# Tuning a minibinder against VanRB

VanRB is the response regulator of a two-component system that controls vancomycin resistance in enterococci. The site considered here combines a helix near its N-terminus with a neighboring loop and the start of another helix.

Target sequence: MTHILVIEDNPDIQELIREFLMAQNFTVDVVGAGTEGILLFQKNSYDLVLLDVMLPDIDGYSICKIMRGQSDVPIIMLTGLHNEESEIKGFELGVDDYITKPFHYTVFIKRVEAVLRRTTTKEAETATILQFHELMLNSTAYAAYVHGNQIELTTKEFEIIYTLLQNRGKVLSRSDLLNKVWGYEHYGDVRVIDTHIKNLRKKLGITYIKTVKGIGYKIEA

Starting binder, 88 residues: LEERLLRIFREAEEALRRDPGAADEILEEAARRLVREFGVDSEEAVRNIKRLLRHAFAMVGEVPPEELAELYEPLARIVARRIRRYAQ

This is the structural model for those sequences.
């Protein structure tokens, strides 16, 4: 379960952030002071820190420096100011992203998800190698091999075949594939999936991507 | 009850779009309607909810109708939790 630390002193913003993140099935600890945030950070394992720049006791950049000295945990800064100096200072300290207050819910959730995708050890462990018959996928390198020969795939082609292989035995609808590969804010036509499947079959020369007419695509278990 | 809270949120958001200059009055009326839905008569509850709504509507922005329930359901939970503290 993903565990997020939020350091934000405004109690209304605290509660909104907590509820929005919990609705995404995240576990959330929220504190109103930088010193308390540092204590929790040192006692627990977190997957992400959301850190307000303006805190009553210690500025957020000082907290970021302390946390970065102890961990590579991703840090997103919450800022009420968007000026060039503040952004440069944050990037010099190694923050992973900024979100300007007031922030839109959709942008907030998508930035959190994007940062988590880049750094999850679970994905790194499961993303090493998938093998199925003559097909081998290396998800860290985005590389595909058939009978040991590398086949050039686009990023989207790779993600589709990887998703199908991870879900062997299940039929994934065109909408499921579109959502998993392009994300929930896409506006693309689901027929783009059909084009990518056609290209995958041609490039890989494989026969086990099955079309389930009117429903979607699958790879048999 | 949830449907009534969601209606209040929608009406307030629509009113804010039509007349941003009246935000203080719009948010106060929405807060009073919400507090009244729980049978509570407390000016402190109204002030608490009004402050919450100001932050929440800044975060909601222009939301496609198909996403509206997803955004307002967490807000309804917060509102209910806060108002119930005043009801004992």
């Amino acid at each position: 379960m993903t565990h997020i630390l939020v350091i934000e002193d405004n109690p209304d913003i605290q509660e909104l952030i907590r509820e929005f993140l919990m609705a995404q099935n995240f576990t959330v600890d929220v504190v109103g002071a930088g010193t308390e945030g540092i204590l929790l950070f040192q006692k627990n394992s977190y997957d992400l820190v959301l850190l307000d720049v303006m805190l009553p006791d210690i500025d957020g950049y000082s907290i970021c420096k302390i946390m970065r000295g102890q961990s590579d945990v991703p840090i997103i800064m919450l800022t009420g100011l968007h000026n060039e100096e503040s952004e440069i200072k944050g990037f010099e300290l190694g923050v992973d992203d900024y979100i300007t207050k007031p922030f839109h819910y959709t942008v907030f959730i998508k930035r959190v998800e994007a940062v988590l995708r880049r750094t999850t050890t679970k994905e790194a462990e499961t993303a090493t190698i998938l093998q199925f018959h003559e097909l081998m996928l290396n998800s860290t390198a985005y590389a595909a091999y058939v009978h040991g020969n590398q086949i050039e795939l686009t990023t989207k082609e790779f993600e589709i075949i990887y998703t199908l292989l991870q879900n062997r035995g299940k039929v994934l609808s065109r909408s499921d594939l579109l959502n998993k590969v392009w994300g929930y804010e896409h506006y693309g036509d689901v027929r783009v999936i059909d084009t990518h499947i056609k290209n995958l079959r041609k490039k890989l020369g494989i026969t086990y991507i099955k079309t389930v007419k009117g429903i979607g695509y699958k790879i048999e278990a | 009850l949830e449907e009534r809270l969601l209606r209040i949120f929608r009406e307030a958001e629509e009113a804010l779009r039509r007349d941003p200059g009246a935000a203080d009055e719009i948010l106060e009326e929405a807060a009073r309607r919400l507090v009244r839905e729980f049978g509570v008569d407390s000016e402190e509850a109204v002030r608490n909810i009004k402050r919450l709504l100001r932050h929440a509507f800044a975060m909601v922005g222009e939301v496609p109708p198909e996403e509206l329930a997803e955004l307002y359901e967490p807000l309804a939970r917060i509102v209910a939790r806060r108002i119930r503290r005043y009801a004992q």

The target helix offers acidic D12, E15 and E19 alongside hydrophobic I13, L16 and F20, while P102 through T106 complete the site. The binder meets this surface with its third and fourth helices.

All structures and outcomes here come from computation rather than measurement. Every substitution is in the binder, and each variant is built on and compared with the best design so far, called the reference.

1. R51E, E70L and R77E alter three charges. R51 in helix 3 forms a salt bridge with target D12; in helix 4, R77 pairs with target E19 and E70 grazes Q24 and Y105. If we introduce all three, we can expect looser binding. Both salt bridges disappear, as does binder V60's backbone hydrogen bond to target H104, though binder H55 gains a hydrogen bond to D12. Placing acids opposite acids is the likely problem.

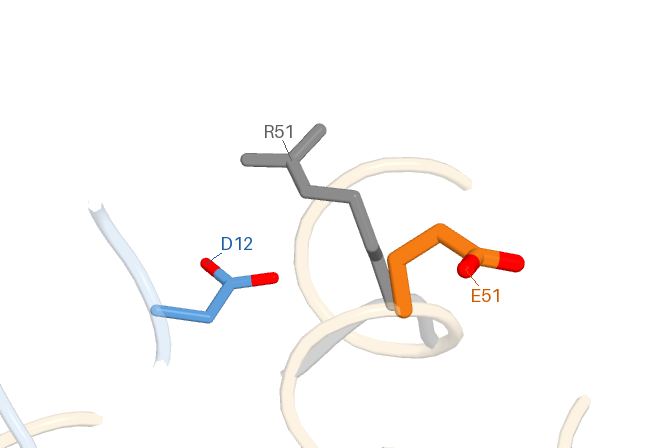
R51E beside target D12, with the old side chain in gray, the new one in orange and the target in blue. Only one of the repeated predictions is pictured each time, with dashes for its possible hydrogen bonds; some don't hold up in repeat predictions, and the text doesn't count them.

2. A56K, A58V and I78R enlarge three interface residues. In helix 3, A56 rests on target L16 and A58 on P102, while I78 in helix 4 lies across target E15, L16 and E19. With these substitutions, the binder's predicted hold loosens sharply. No reliable pose emerges, but crowding two long, charged side chains around hydrophobic L16 is a plausible cause.

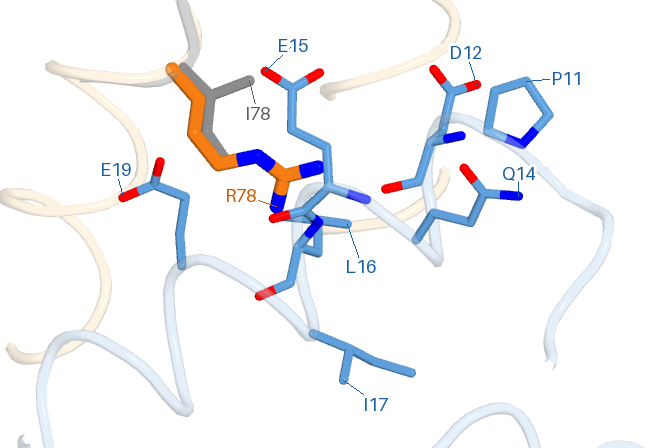
I78R laid onto the reference pose, near target residues including E15, L16 and E19.

3. L52I, E70R and R77S replace a helix 3 leucine touching target L16, the glutamate skimming Q24 and Y105, and the arginine paired with E19. If tested, this variant should come out about level with the reference, and it is not kept. I52 touches target D12 and L16, while the R77 salt bridge and the contacts of binder A58 and V60 lapse. That bridge appears dispensable, at least in this combination.

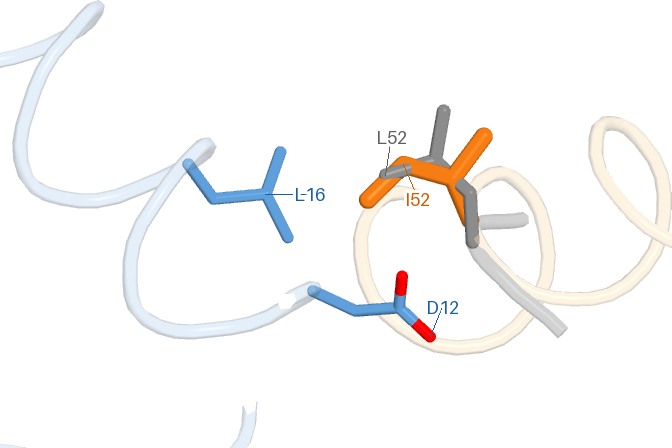
L52I with target D12 and L16.

4. E11D shortens an acidic side chain in binder helix 1 that has no lasting contact with the target. Predicted affinity after E11D stands above that of the reference, so this variant takes its place. D11 also stays clear of the target. Elsewhere, binder E62 and V63 settle against target H104 and Y105 respectively, and V60 loses its hydrogen bond. The contacts do not reveal how this distant substitution acts.

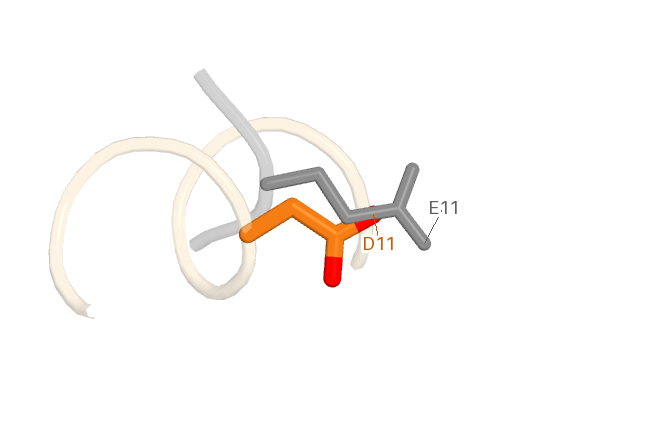
E11D, with no target residue near enough to draw.

5. Y86F removes a hydroxyl from a helix 4 residue outside the interface. In silico, the variant's affinity is roughly on par with the reference. F86 makes no stable target contact either, which probably explains the indifference, and Y86 stays.

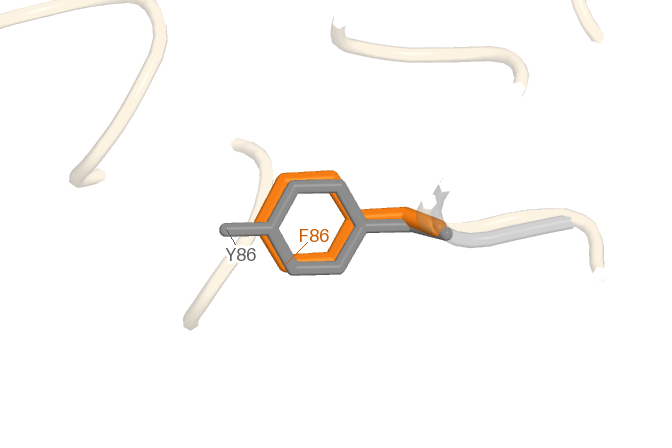
Y86F, with no target residue within drawing distance.

6. A56F, M59S and A80R come together. A56 touches target L16, and A80 in helix 4 is off the interface. M59, at the end of helix 3, nestles among target L16, F20 and F103 and shares a backbone hydrogen bond with Y105. Once these substitutions are in the sequence, affinity is predicted to be much lower. F56 reaches target L16 and F20, and S59 makes backbone bonds with H104 and Y105, but methionine's packing is gone. That loss, the extra bulk at 56, or both could be responsible.

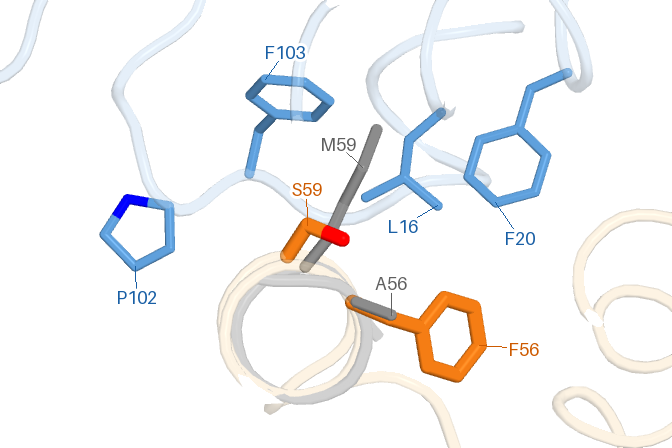
M59S and A56F with target L16, F20, P102 and F103, the old binder laid onto the new pose.

7. H55T, L71W and P74H span both contact helices. H55 in helix 3 hydrogen-bonds to target D12 and touches I13; in helix 4, L71 meets target F20 and Y105, and P74 meets F20. If we introduce these, the prediction is far looser binding. The binder shifts: T55 touches target D12 and L16 without the hydrogen bond, W71 keeps leucine's partners, and H74 bonds to target E19. The larger rings may displace helix 4, though their effect cannot be separated from losing H55.

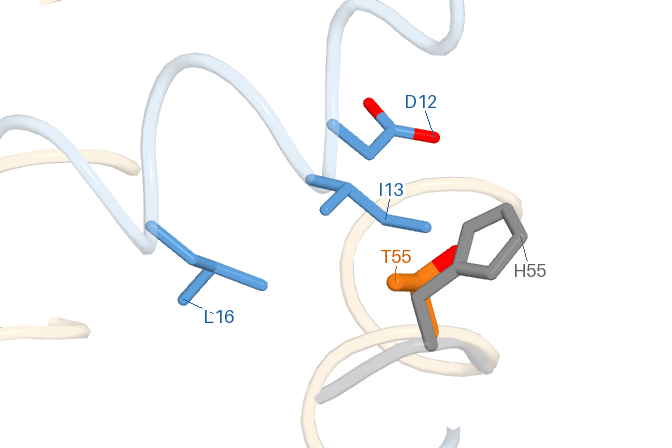
H55T with target D12, I13 and L16, the old binder laid onto the new pose.

8. H55Q changes only the histidine that engages target D12 and I13. With H55Q, the modelled hold on the target loosens. Q55 still touches D12 but loses the hydrogen bond and the I13 contact, and binder M59 loses its backbone bond to target Y105. Histidine's ring seems to fit here in a way that glutamine does not.

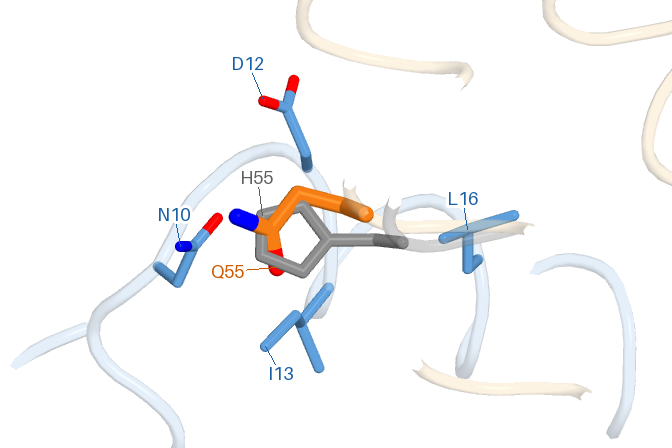
H55Q among target N10, D12, I13 and L16.

9. M59H, R77Q and R82I replace the methionine on the target's hydrophobic patch and two helix 4 arginines. R77 pairs with target E19, while R82 pairs with D12 and E15 and bonds to the backbone of target P11. If tested, this variant should come out far behind the reference. Its placement is too uncertain to read contacts from, but giving up hydrophobic packing and charge pairing together is probably costly.

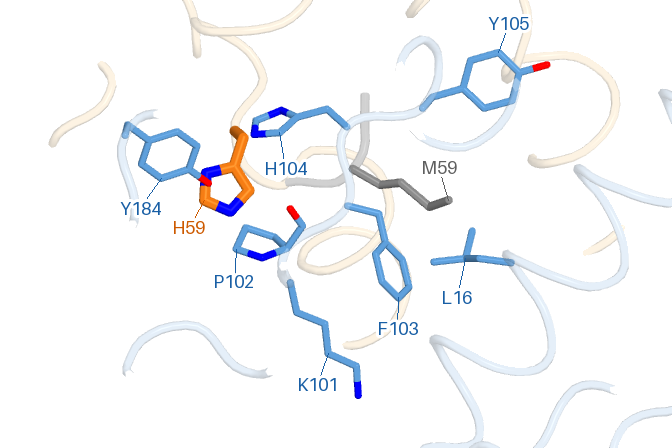
M59H laid onto the reference pose, near target residues including L16, F103, H104 and Y105.

10. L52Y puts an aromatic ring where leucine sits against target D12 and L16. Computed affinity after L52Y stands far below that of the reference, and no dependable bound arrangement is found. Since isoleucine is tolerated here in variant 3, tyrosine is probably too bulky for the space.

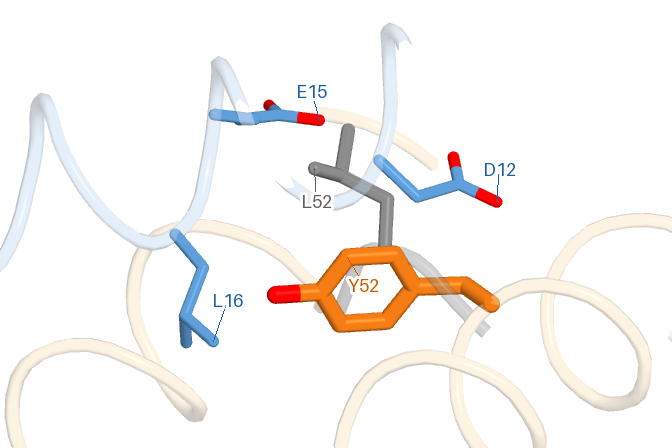
L52Y with target D12, E15 and L16.

11. F57Y, L71F and A80M include one interface position: L71 touches target F20 and Y105, whereas F57 in helix 3 and A80 have no regular partner. In silico, affinity improves, and this variant becomes the reference. F71 keeps both aromatic partners, and Y57 and M80 remain off the interface. The pose shifts, trimming contacts from binder L52 and R82 and bringing binder R81 near the like-charged target R18. Ring-against-ring packing may supply the gain, but L71F is not isolated, and tryptophan here does not rescue variant 7.

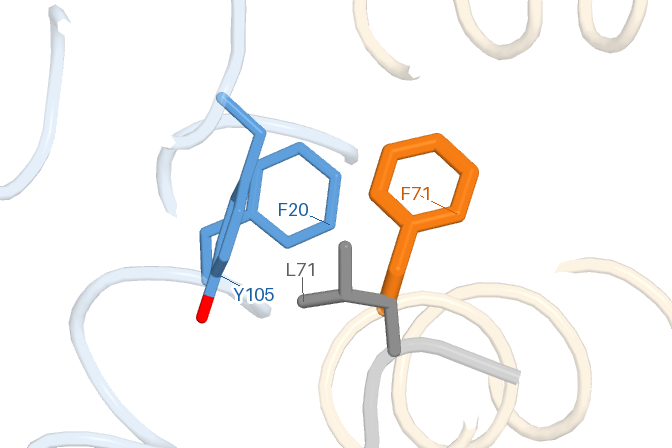
L71F with target F20 and Y105, the old binder laid onto the new pose.

12. E62G lies in the loop between the contact helices, and E73R and I83L lie in helix 4. None of the old residues consistently touches the target in this reference. Once all three are in the sequence, expected affinity is higher, and they are carried forward. G62 only brushes target T106, but binder G61 gains a backbone hydrogen bond to target H104, and L52 regains its contact with D12. Glycine may let the loop settle more easily, although the other substitutions could contribute.

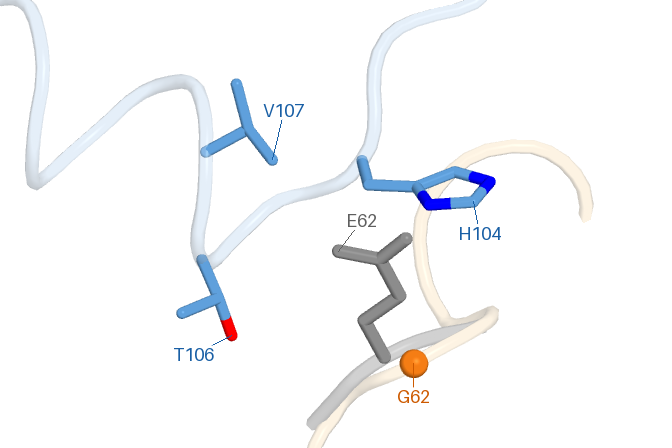
E62G near target H104, T106 and V107.

13. M59N, V60L and Y72F change the methionine on target L16, F20 and F103, plus two residues without persistent target contacts. If we introduce them, we should see looser binding. N59 bonds to the backbone of target P102 and touches F103 and H104, but leaves L16 and F20 and loses the Y105 backbone bond. L60 and F72 add no contacts. The short polar side chain probably recovers too little of what methionine provides.

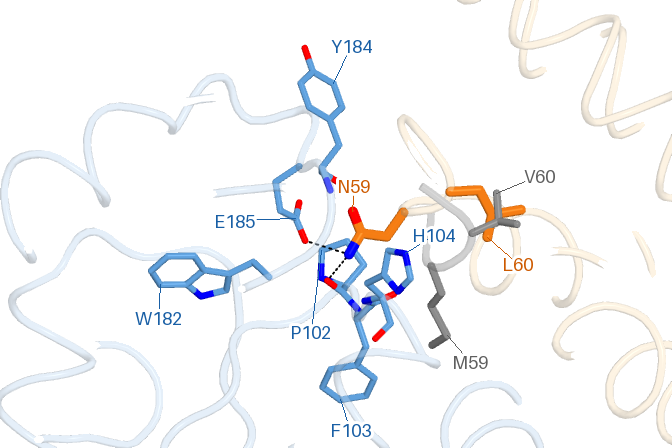
M59N and V60L near target residues including P102, F103 and H104, the old binder laid onto the new pose.

14. M59R alone replaces that same methionine on the hydrophobic patch. With M59R, the predicted hold is essentially unchanged, and M59 stays. Arginine also gives up target L16, F20 and the Y105 bond, but lies along F103 and H104 and reaches target Y187, touching it and forming a hydrogen bond. Its length may allow compensation that shorter replacements cannot manage.

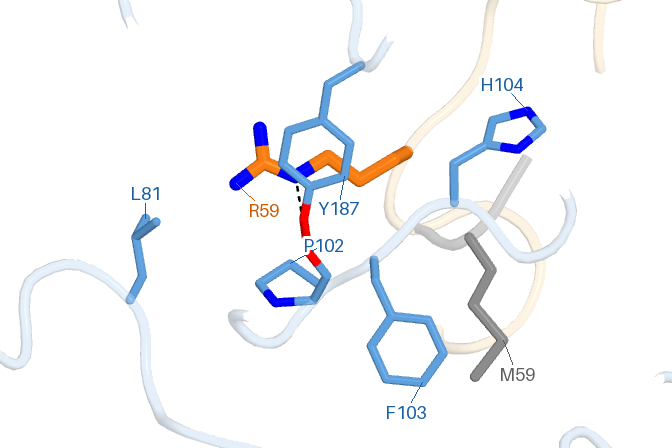
M59R with target L81, P102, F103, H104 and Y187, the old binder laid onto the new pose.

15. E70R reverses the charge of a residue that only skims target Y105. If tested, it should come out about even with the reference, so E70 is retained. R70 makes the same glancing contact, suggesting that charge matters little at this edge.

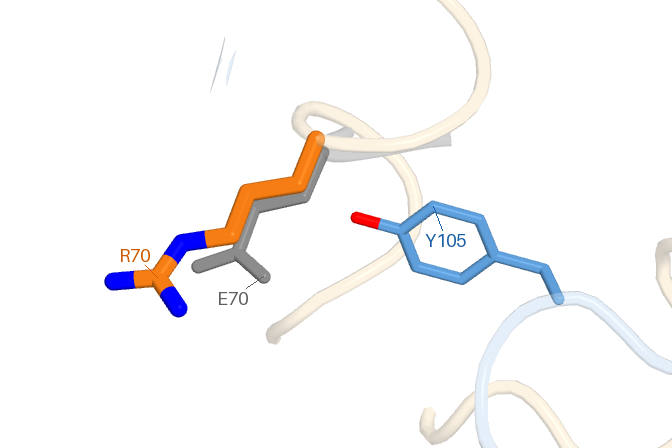
E70R beside target Y105.

16. R51H, G62L and E70I replace the arginine paired with target D12, the loop glycine near target T106 and the glutamate near Y105. Predicted affinity after these substitutions stands far below that of the reference. H51 loses the salt bridge, and L62 hardly reaches target H104. Binder M59 and G61 lose their backbone bonds and V63 leaves target Y105, despite new contacts from I70, H55 and the M59 side chain. Lost charge pairing and a less flexible loop are both plausible causes.

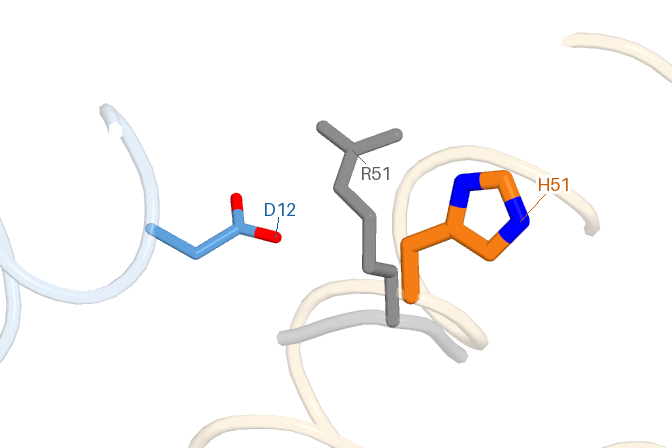
R51H beside target D12.

The best design is variant 12, which carries E11D, F57Y, E62G, L71F, E73R, A80M and I83L and is predicted to bind far better than the starting binder.

Final sequence: LEERLLRIFRDAEEALRRDPGAADEILEEAARRLVREFGVDSEEAVRNIKRLLRHAYAMVGGVPPEELAEFYRPLARIVMRRLRRYAQ

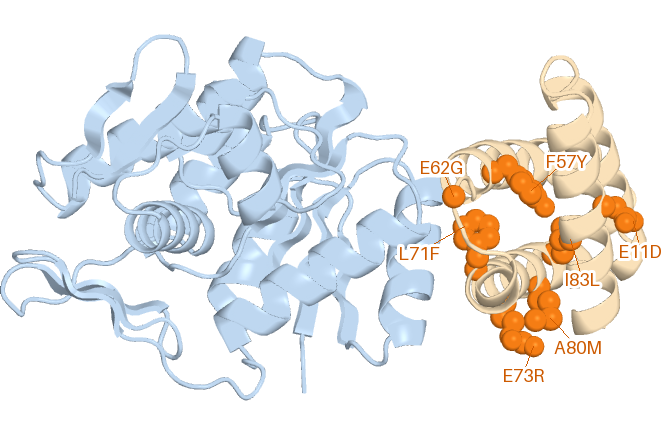
The final complex, with the target in pale blue, the binder in pale orange and side chains that differ from the start as orange spheres.

Against VanRB, the predictions favor a closely fitted hydrophobic center bordered by positive charge. Binder L52, A56, M59 and I78 surround target L16, while binder R51, R81 and R82 pair with the acidic stripe of D12, E15 and E19. Position 52 suits a leucine-sized aliphatic residue, 55 favors histidine, and 59 favors a long side chain, with arginine about matching methionine through different contacts. Binder R77 and the charge at 70 appear less important.

At the other end of the site, the favored design places F71 against target F20 and Y105, with a glycine-containing loop bonding to H104. The predictions argue against tyrosine at binder position 52 and glutamine at 55. Less certainly, because these substitutions come in groups, they also discourage acids facing the acidic stripe, removing R51 or R82, short polar residues at 59, charge at 78, and bulk at 56, 62 or 74.